# Side-chain chemistry at a nanobody interface with ribosomal protein bS20

A helical surface rich in arginine and lysine poses a mixed chemical problem: these side chains end in charges that favor water, yet their long stems, like the nonpolar residues between them, offer surface to bury. Bacterial small ribosomal subunit protein bS20 presents such a surface, and the binder considered here is a 121-residue nanobody.

Target sequence: MANHASALKRHRQSQKRRDRNRAIKSSIRTAIKGAKADIEEGKLAEAKESLRVAERMLAKAASKGVVPKRAARRNVSRLAKKFNSMTKKTKK

Starting nanobody: QVQLVESGGGVVQPGRSLRLSCAASGFTISTYLMGWYRQAPGKQRELVASISDYRGATYYADSVKGRFTISRDNSKNTMYLQMNSLKPEDTAVYYCAKLSFGSYDIDDIVWGQGTQVTVSS

Modelled complex:
């Protein structure tokens, strides 16, 4: 039978991973919020960079299983759509 | 070589403060997700706080929110943990960690040697 020690080791490793994943998710939320703010304020150069950063963070997190791939694609699509809408509008 | 060296631990009474330092070498801390973990006797190592390479965004475990503050000084390549209103439950070995982001495997966390913090009467 699988021993209790092996199950406890897997549990401890899962807890470290869960803790780290929460930190990664918090960083992603900040990046998405930052990109949205740059876009909404019409800051073209800043928005390009913050969008690129958010996309990279989402792609890596999805690749490592930290966020679902579907959620990552949705967030990237929404940000890109918002950015494209900004570039088509007249800004002061 | 990538290296992390913690300092600033000690024995203090409840309600007092300590500041931990983590001097990094072999890499630039501002380009990585960095964190502080702690491990109390008989317990698993847990993430206490982190600071992101993106705009310095921070994360705190619920047990330390409002009492602990993570920060960094990029000119000294050093991360800090200010621990206020310390409780006996905060007694642990504290480790700074380079938390992989991007291409690194999640199991590639780089740890320091740890610094003991003891909160007792």
């Amino acid at each position: 039978m699988a021993n209790h020690a092996s199950a406890l080791k897997r549990h401890r490793q899962s807890q470290k991973r869960r803790d780290r994943n929460r930190a990664i998710k918090s960083s992603i939320r900040t990046a998405i919020k930052g990109a949205k703010a740059d876009i909404e304020e019409g800051k073209l150069a800043e928005a390009k960079e913050s969008l690129r950063v958010a996309e990279r963070m989402l792609a890596k997190a999805a690749s490592k299983g930290v966020v679902p791939k579907r959620a990552a694609r949705r967030n990237v699509s929404r940000l890109a759509k918002k950015f494209n809408s900004m570039t088509k509008k007249t800004k002061k | 070589q990538v290296q992390l060296v913690e300092s600033g631990g000690g024995v203090v009474q409840p309600g007092r403060s300590l500041r931990l330092s983590c001097a990094a070498s072999g890499f630039t801390i501002s380009t990585y997700l960095m964190g502080w973990y702690r491990q109390a006797p008989g317990k698993q190592r847990e993430l206490v706080a982190s600071i992101s390479d993106y705009r310095g965004a921070t994360y705190y475990a619920d047990s330390v929110k409002g009492r602990f503050t993570i920060s960094r000084d990029n000119s000294k390549n050093t991360m800090y943990l200010q621990m206020n209103s310390l409780k006996p439950e905060d007694t642990a070995v504290y480790y700074c960690a380079k938390l992989s982001f991007g291409s690194y495997d999640i199991d590639d966390i780089v740890w320091g040697q740890g610094t003991q913090v003891t909160v007792s009467s």

Numbering is sequential along each chain, without an antibody scheme. All structures and binding outcomes here are predictions, with no measured affinities behind them. Each step mutates the nanobody and is compared with the reference, the best design up to that point.

## Step 1: R55N+Y59P

R55N+Y59P comes out behind the starting design in the prediction. In CDR2, R55 forms a salt bridge with target D38, while Y59 hydrogen-bonds to target R22 and lies against A23 and S26. The variant has no reliable pose; plausibly, asparagine forfeits the charge pairing while proline constrains the backbone.

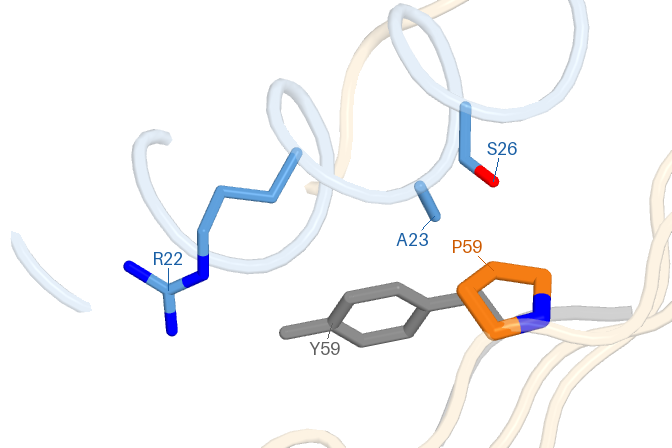
Y59P overlaid on the earlier pose near target R22, A23 and S26, with the old side chain gray, the new one orange and target residues blue. Dashes in these pictures mark polar contacts in a single prediction; the text goes by what most predictions agree on, which may be fewer bonds.

## Step 2: G102F+I106D

Predicted affinity is lower with G102F+I106D. These CDR3 positions originally make backbone hydrogen bonds to target K60 and R20, respectively. The variant cannot be placed with confidence, but exchanging flexible glycine for a bulky ring may disturb the loop.

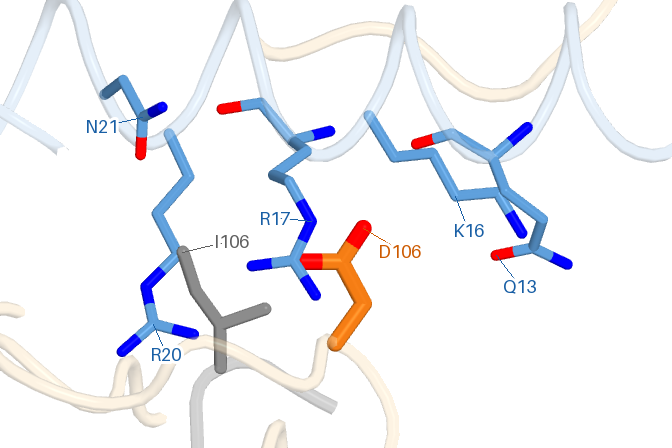
I106D superimposed on the earlier pose, with target Q13, K16, R17, R20 and N21.

## Step 3: Y59R+I106D

Y59R+I106D comes out far ahead in the prediction and becomes the reference. Binder R59 trades the tyrosine's contacts with target R22 and A23 for a hydrogen bond to S26. Binder D106 gives up the bond to target R20 and has no stable partner, although its charge may suit the basic surroundings.

Elsewhere, framework Y37 gains contacts with the target's K16 backbone and D19, and framework Q44 with target Q15, while binder A57 and F101 leave target T30 and M57, respectively. Better framework seating may explain the gain, but neither mutation can be credited alone.

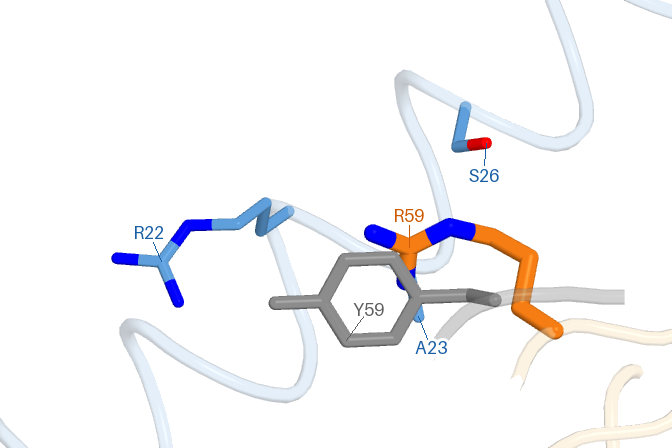
Y59R beside target R22, A23 and S26.

## Step 4: L33Y+D107W

With L33Y+D107W, predicted affinity is much lower. In the reference, CDR1 L33 rests on target A23 and I24, and CDR3 D107 makes a backbone hydrogen bond to target R20. No dependable pose emerges, perhaps because the larger rings crowd these close contacts.

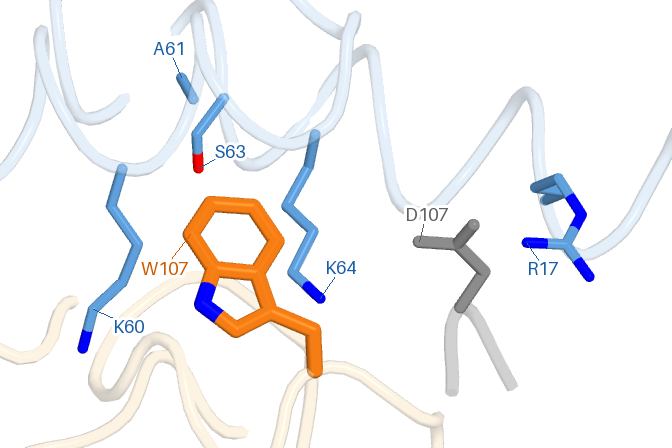
D107W laid onto the earlier pose, near target R17, K60 and K64.

## Step 5: S50Y+I109D

S50Y+I109D falls far behind in the prediction. Binder S50 only grazes target A23, whereas the tyrosine meets target A31, V53 and M57 in a different pose. CDR3 I109 lies against target K16 and R20, but aspartate scarcely reaches R20. Opposite charge may be a poor substitute for nonpolar packing here.

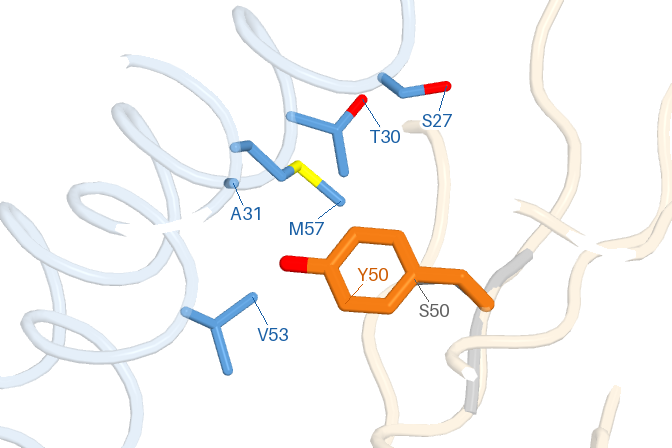
S50Y with the old binder laid onto the new pose, near target A31, V53 and M57.

## Step 6: D53E+L99R

The prediction puts D53E+L99R far behind. CDR2 D53 forms a salt bridge with target R56, and CDR3 L99 leans on target R20. The variant's placement is uncertain, but arginine at 99 would bring two positive groups together, a likely penalty.

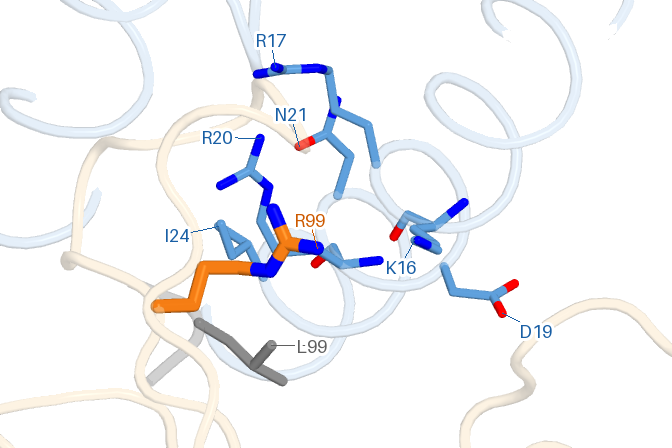
L99R on the earlier pose, with target residues including D19, R20 and I24.

## Step 7: F101H+D107T

F101H+D107T has a much lower predicted affinity. CDR3 F101 sits among target R20, I24, K60, K64 and V66, apparently exploiting both hydrophobic residues and the stems of basic ones. Histidine is smaller and more polar, while threonine at 107 removes a negative charge near target R20. Either could account for the lack of a reliable pose.

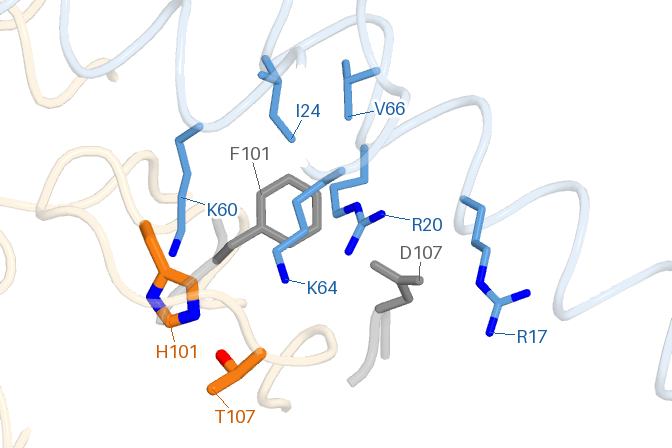
F101H+D107T with target R17, R20, I24, K60, K64 and V66.

## Step 8: D107Y+I109W

D107Y+I109W also trails far behind in the prediction. The mutations enlarge two CDR3 residues that meet target R20, one through a backbone bond and the other through packing that extends to target K16. No convincing complex results, suggesting limited room for this pair of rings.

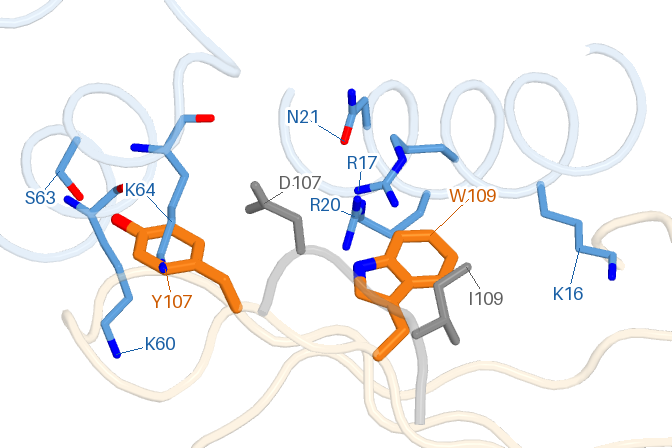
D107Y+I109W overlaid on the earlier pose, near target K16, R20 and K64.

## Step 9: D53E+R59E

Predicted affinity is higher for D53E+R59E, which is carried forward as the reference. Binder E53 lies against target M57 in place of the aspartate's salt bridge to R56. Binder E59 keeps the hydrogen bond to target S26, though not the arginine's packing, and binder Y54 gains contact with target S50.

A more negative CDR2 plausibly suits this basic protein. D53E is evidently tolerated in this combination, which casts suspicion on L99R in step 6.

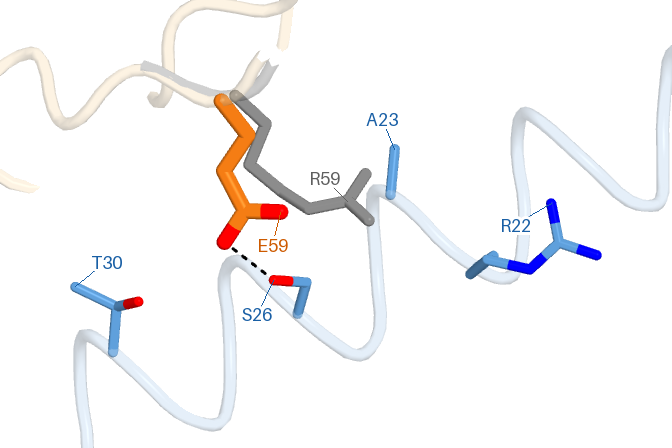
R59E beside target R22, A23, S26 and T30.

## Step 10: R55Y+D108W

R55Y+D108W comes out far behind the new reference in the prediction. Binder Y55 exchanges the salt bridge to target D38 for packing against T30, A31 and G34, while binder S52 loses its hydrogen bond to target S27. CDR3 position 108 remains peripheral, brushing target R17 and now R20. The added packing apparently cannot repay the lost polar contacts.

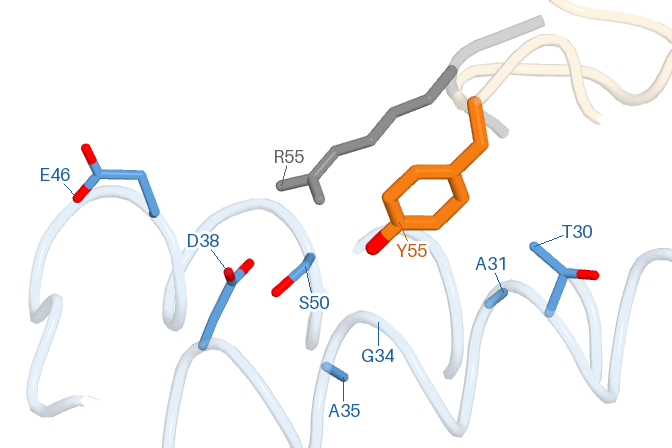
R55Y with target residues including T30, A31, G34 and D38.

## Step 11: T31Y+L99D

Predicted affinity drops sharply with T31Y+L99D. CDR1 T31 makes only glancing contact with target R56, whereas binder L99 rests against target R20. Aspartate could in principle pair with that arginine, yet no trustworthy pose appears, consistent with a need for nonpolar bulk at 99. The tyrosine may also contribute.

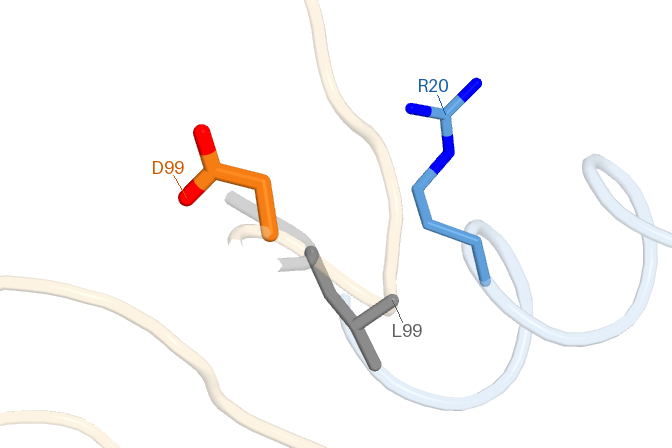
L99D superimposed on the earlier pose beside target R20.

## Step 12: S52P+D108Y

S52P+D108Y lands far behind in the prediction. Proline removes the CDR2 hydroxyl available to bond with target S27 and restricts the loop. Since binder D108 hardly reaches target R17, the proline is the likelier cause, although the variant has no settled pose to confirm this.

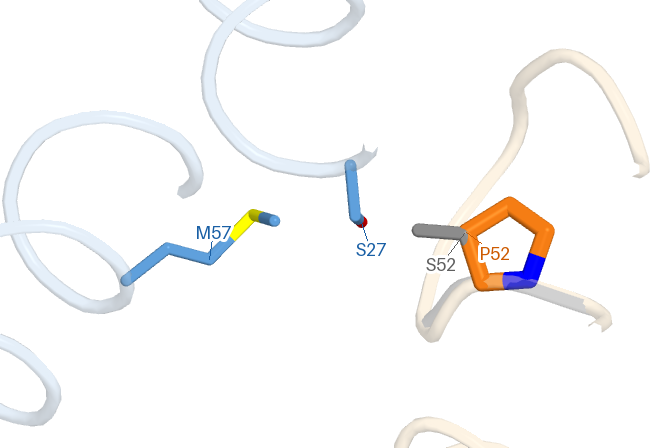
S52P on the earlier pose, with target S27 and M57.

## Step 13: R55S+F101W

For R55S+F101W, predicted affinity is far lower. Serine loses the bridge to target D38 and finds no lasting replacement. The pose shifts, and the ring at 101 moves from target R20, I24, K64 and V66 to I28, V67 and A71. Binder Y54 also leaves target T30 and A31, and binder Y37 loses its bond to the target's R20 backbone. Tryptophan may be too large for the original site.

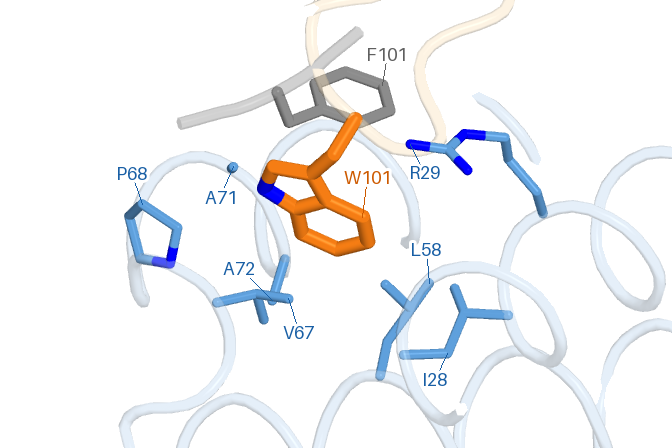
F101W with the old binder laid onto the new pose, near target I28, V67 and A71.

## Step 14: S50L+F101E

S50L+F101E is far behind in the prediction. Leucine adds bulk where serine just reaches target A23, and glutamate replaces the ring covering target I24 and V66. The binding mode is unresolved, but burying a carboxylate there would probably be costly despite the basic neighbors.

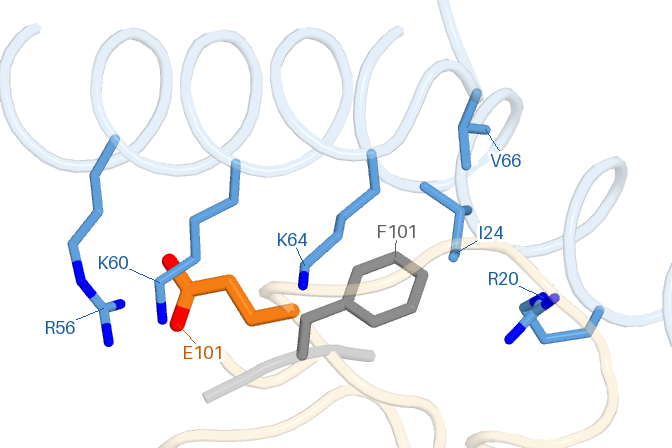
F101E overlaid on the earlier pose, near target R20, I24, K64 and V66.

## Step 15: F101K+I109P

F101K+I109P lowers predicted affinity greatly. Lysine would put positive charge where phenylalanine meets target R20 and K64, and proline would shorten the side chain lying against target K16 and R20. Altering both CDR3 contacts may explain why no firm pose is found.

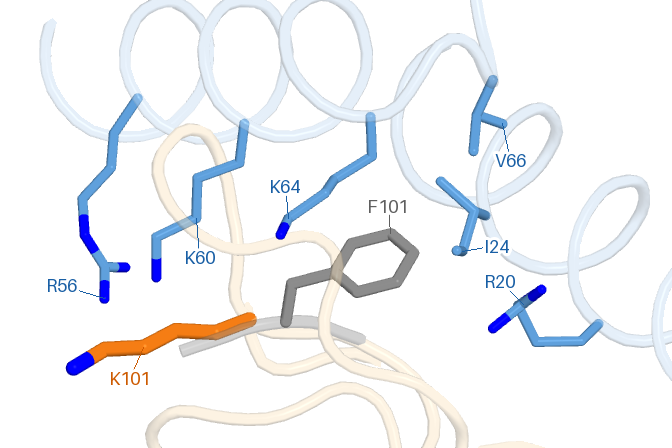
F101K on the earlier pose, near target R20, I24, K64 and V66.

## Step 16: R55T+D108Y

The prediction places R55T+D108Y far behind. Threonine has neither the reach nor the charge to bridge to target D38, while tyrosine replaces an acid at the margin of target R17. The complex is uncertain, but the result agrees with the other variants that give up binder R55.

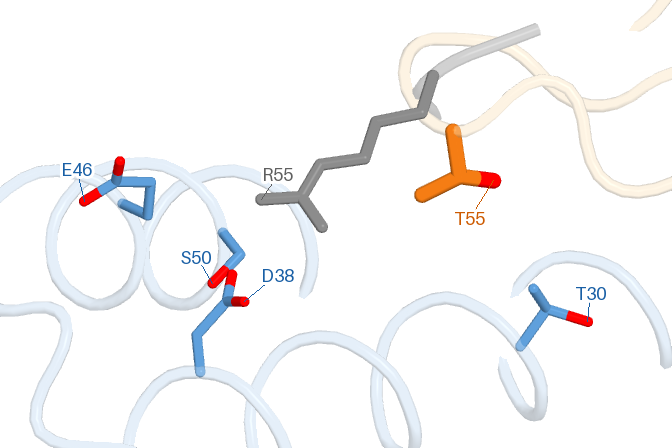
R55T with target T30, D38, E46 and S50.

## Step 17: S52Y+E59Y

Predicted affinity is much lower with S52Y+E59Y. Binder S52 and E59 hydrogen-bond to the adjacent target serines S27 and S26, and the variant cannot be confidently positioned. Tyrosine at 59 is accommodated in the starting design, so crowding at 52 seems the stronger explanation.

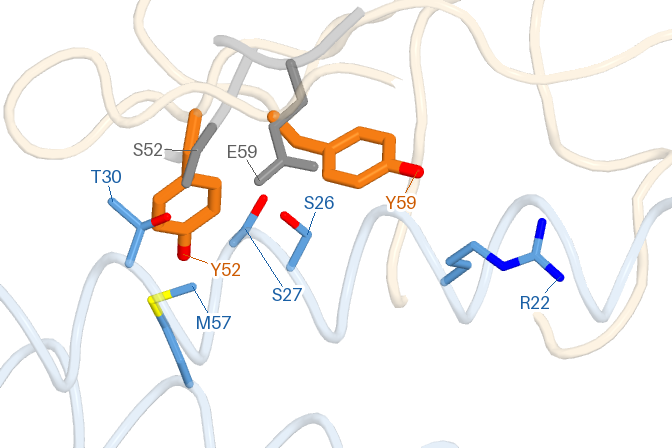
S52Y+E59Y with target R22, S26, S27, T30 and M57.

## Step 18: L33V+S52E

L33V+S52E comes out far behind in the prediction. Valine would reach less far toward target A23 and I24, and glutamate puts a long, charged group where a small hydroxyl meets target S27. Without a reliable pose, both explanations remain inferences.

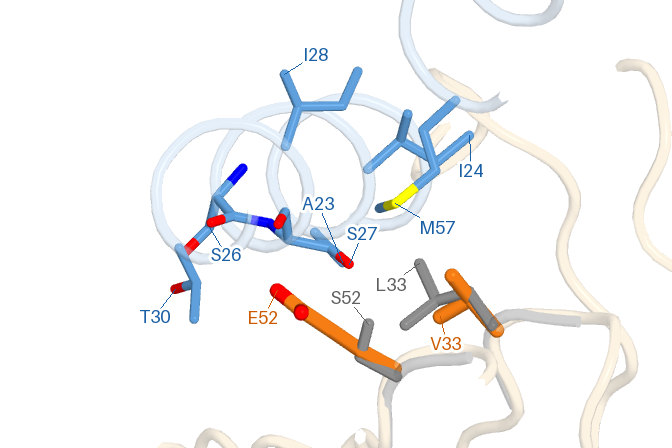
L33V+S52E laid onto the earlier pose, near target A23, I24 and S27.

## Step 19: L99V+D105E

L99V+D105E gives a much lower predicted affinity. Binder V99 retains contact with target R20 and adds A23 and I24, but CDR3 position 105 loses its backbone bond to target K64. As the pose shifts, framework Y37 trades its bonds to the target backbone at K16 and R20 for one at D19, and framework R45 leaves target K16. Even conservative CDR3 mutations thus appear able to unseat the framework.

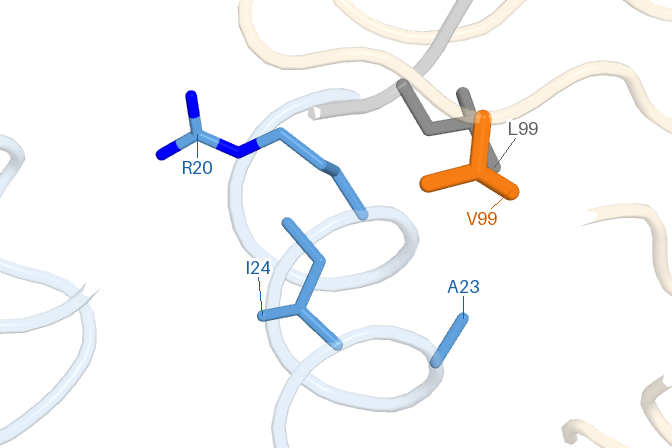
L99V beside target R20, A23 and I24.

## The resulting design: D53E+Y59E+I106D

The best design overall is that of step 9, which carries D53E+Y59E+I106D relative to the start. Its predicted affinity is far higher, and its interface is modelled with confidence.

Final sequence: QVQLVESGGGVVQPGRSLRLSCAASGFTISTYLMGWYRQAPGKQRELVASISEYRGATEYADSVKGRFTISRDNSKNTMYLQMNSLKPEDTAVYYCAKLSFGSYDDDDIVWGQGTQVTVSS

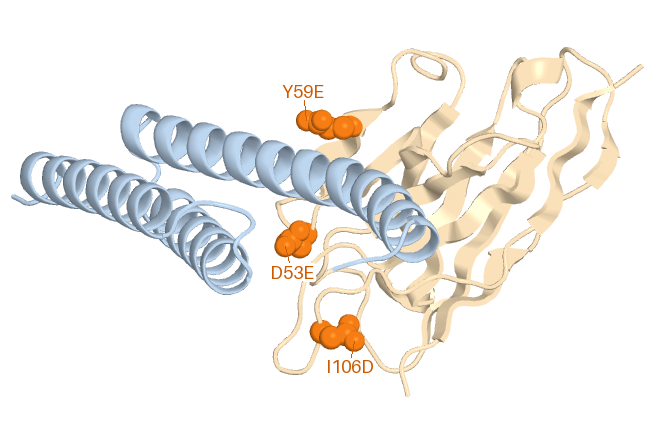
The final complex, with the target pale blue, the binder pale orange and the side chains of D53E+Y59E+I106D as orange spheres.

## What the predictions favor

Against the target's basic and hydrophobic patch, the predictions favor nonpolar side chains of particular sizes. Binder L99, F101 and I109 surround target R20, with F101 also covering target I24, K64 and V66, and binder L33 covers target A23 and I24. Binder D105 and D107 add backbone hydrogen bonds, while framework Y37, Q44, R45, L47 and W111 line the target helix from Q15 to R20.

In CDR2, they favor a small hydroxyl at 52 for target S27 and arginine at 55 for target D38. Binder Y54 supplies broad aromatic packing, though it is never varied. Glutamates at 53 and 59 and aspartate at 106 belong to the favored combinations.

Because mutations come in pairs, individual assignments remain tentative. The predictions nevertheless argue against charge at 99, 101 or 109, bulk at 50 or 52, new aromatic rings at 107 to 109, prolines at contact positions and loss of binder R55. Negative charge appears to suit this target so long as the nonpolar contacts around its R20 and I24 are preserved.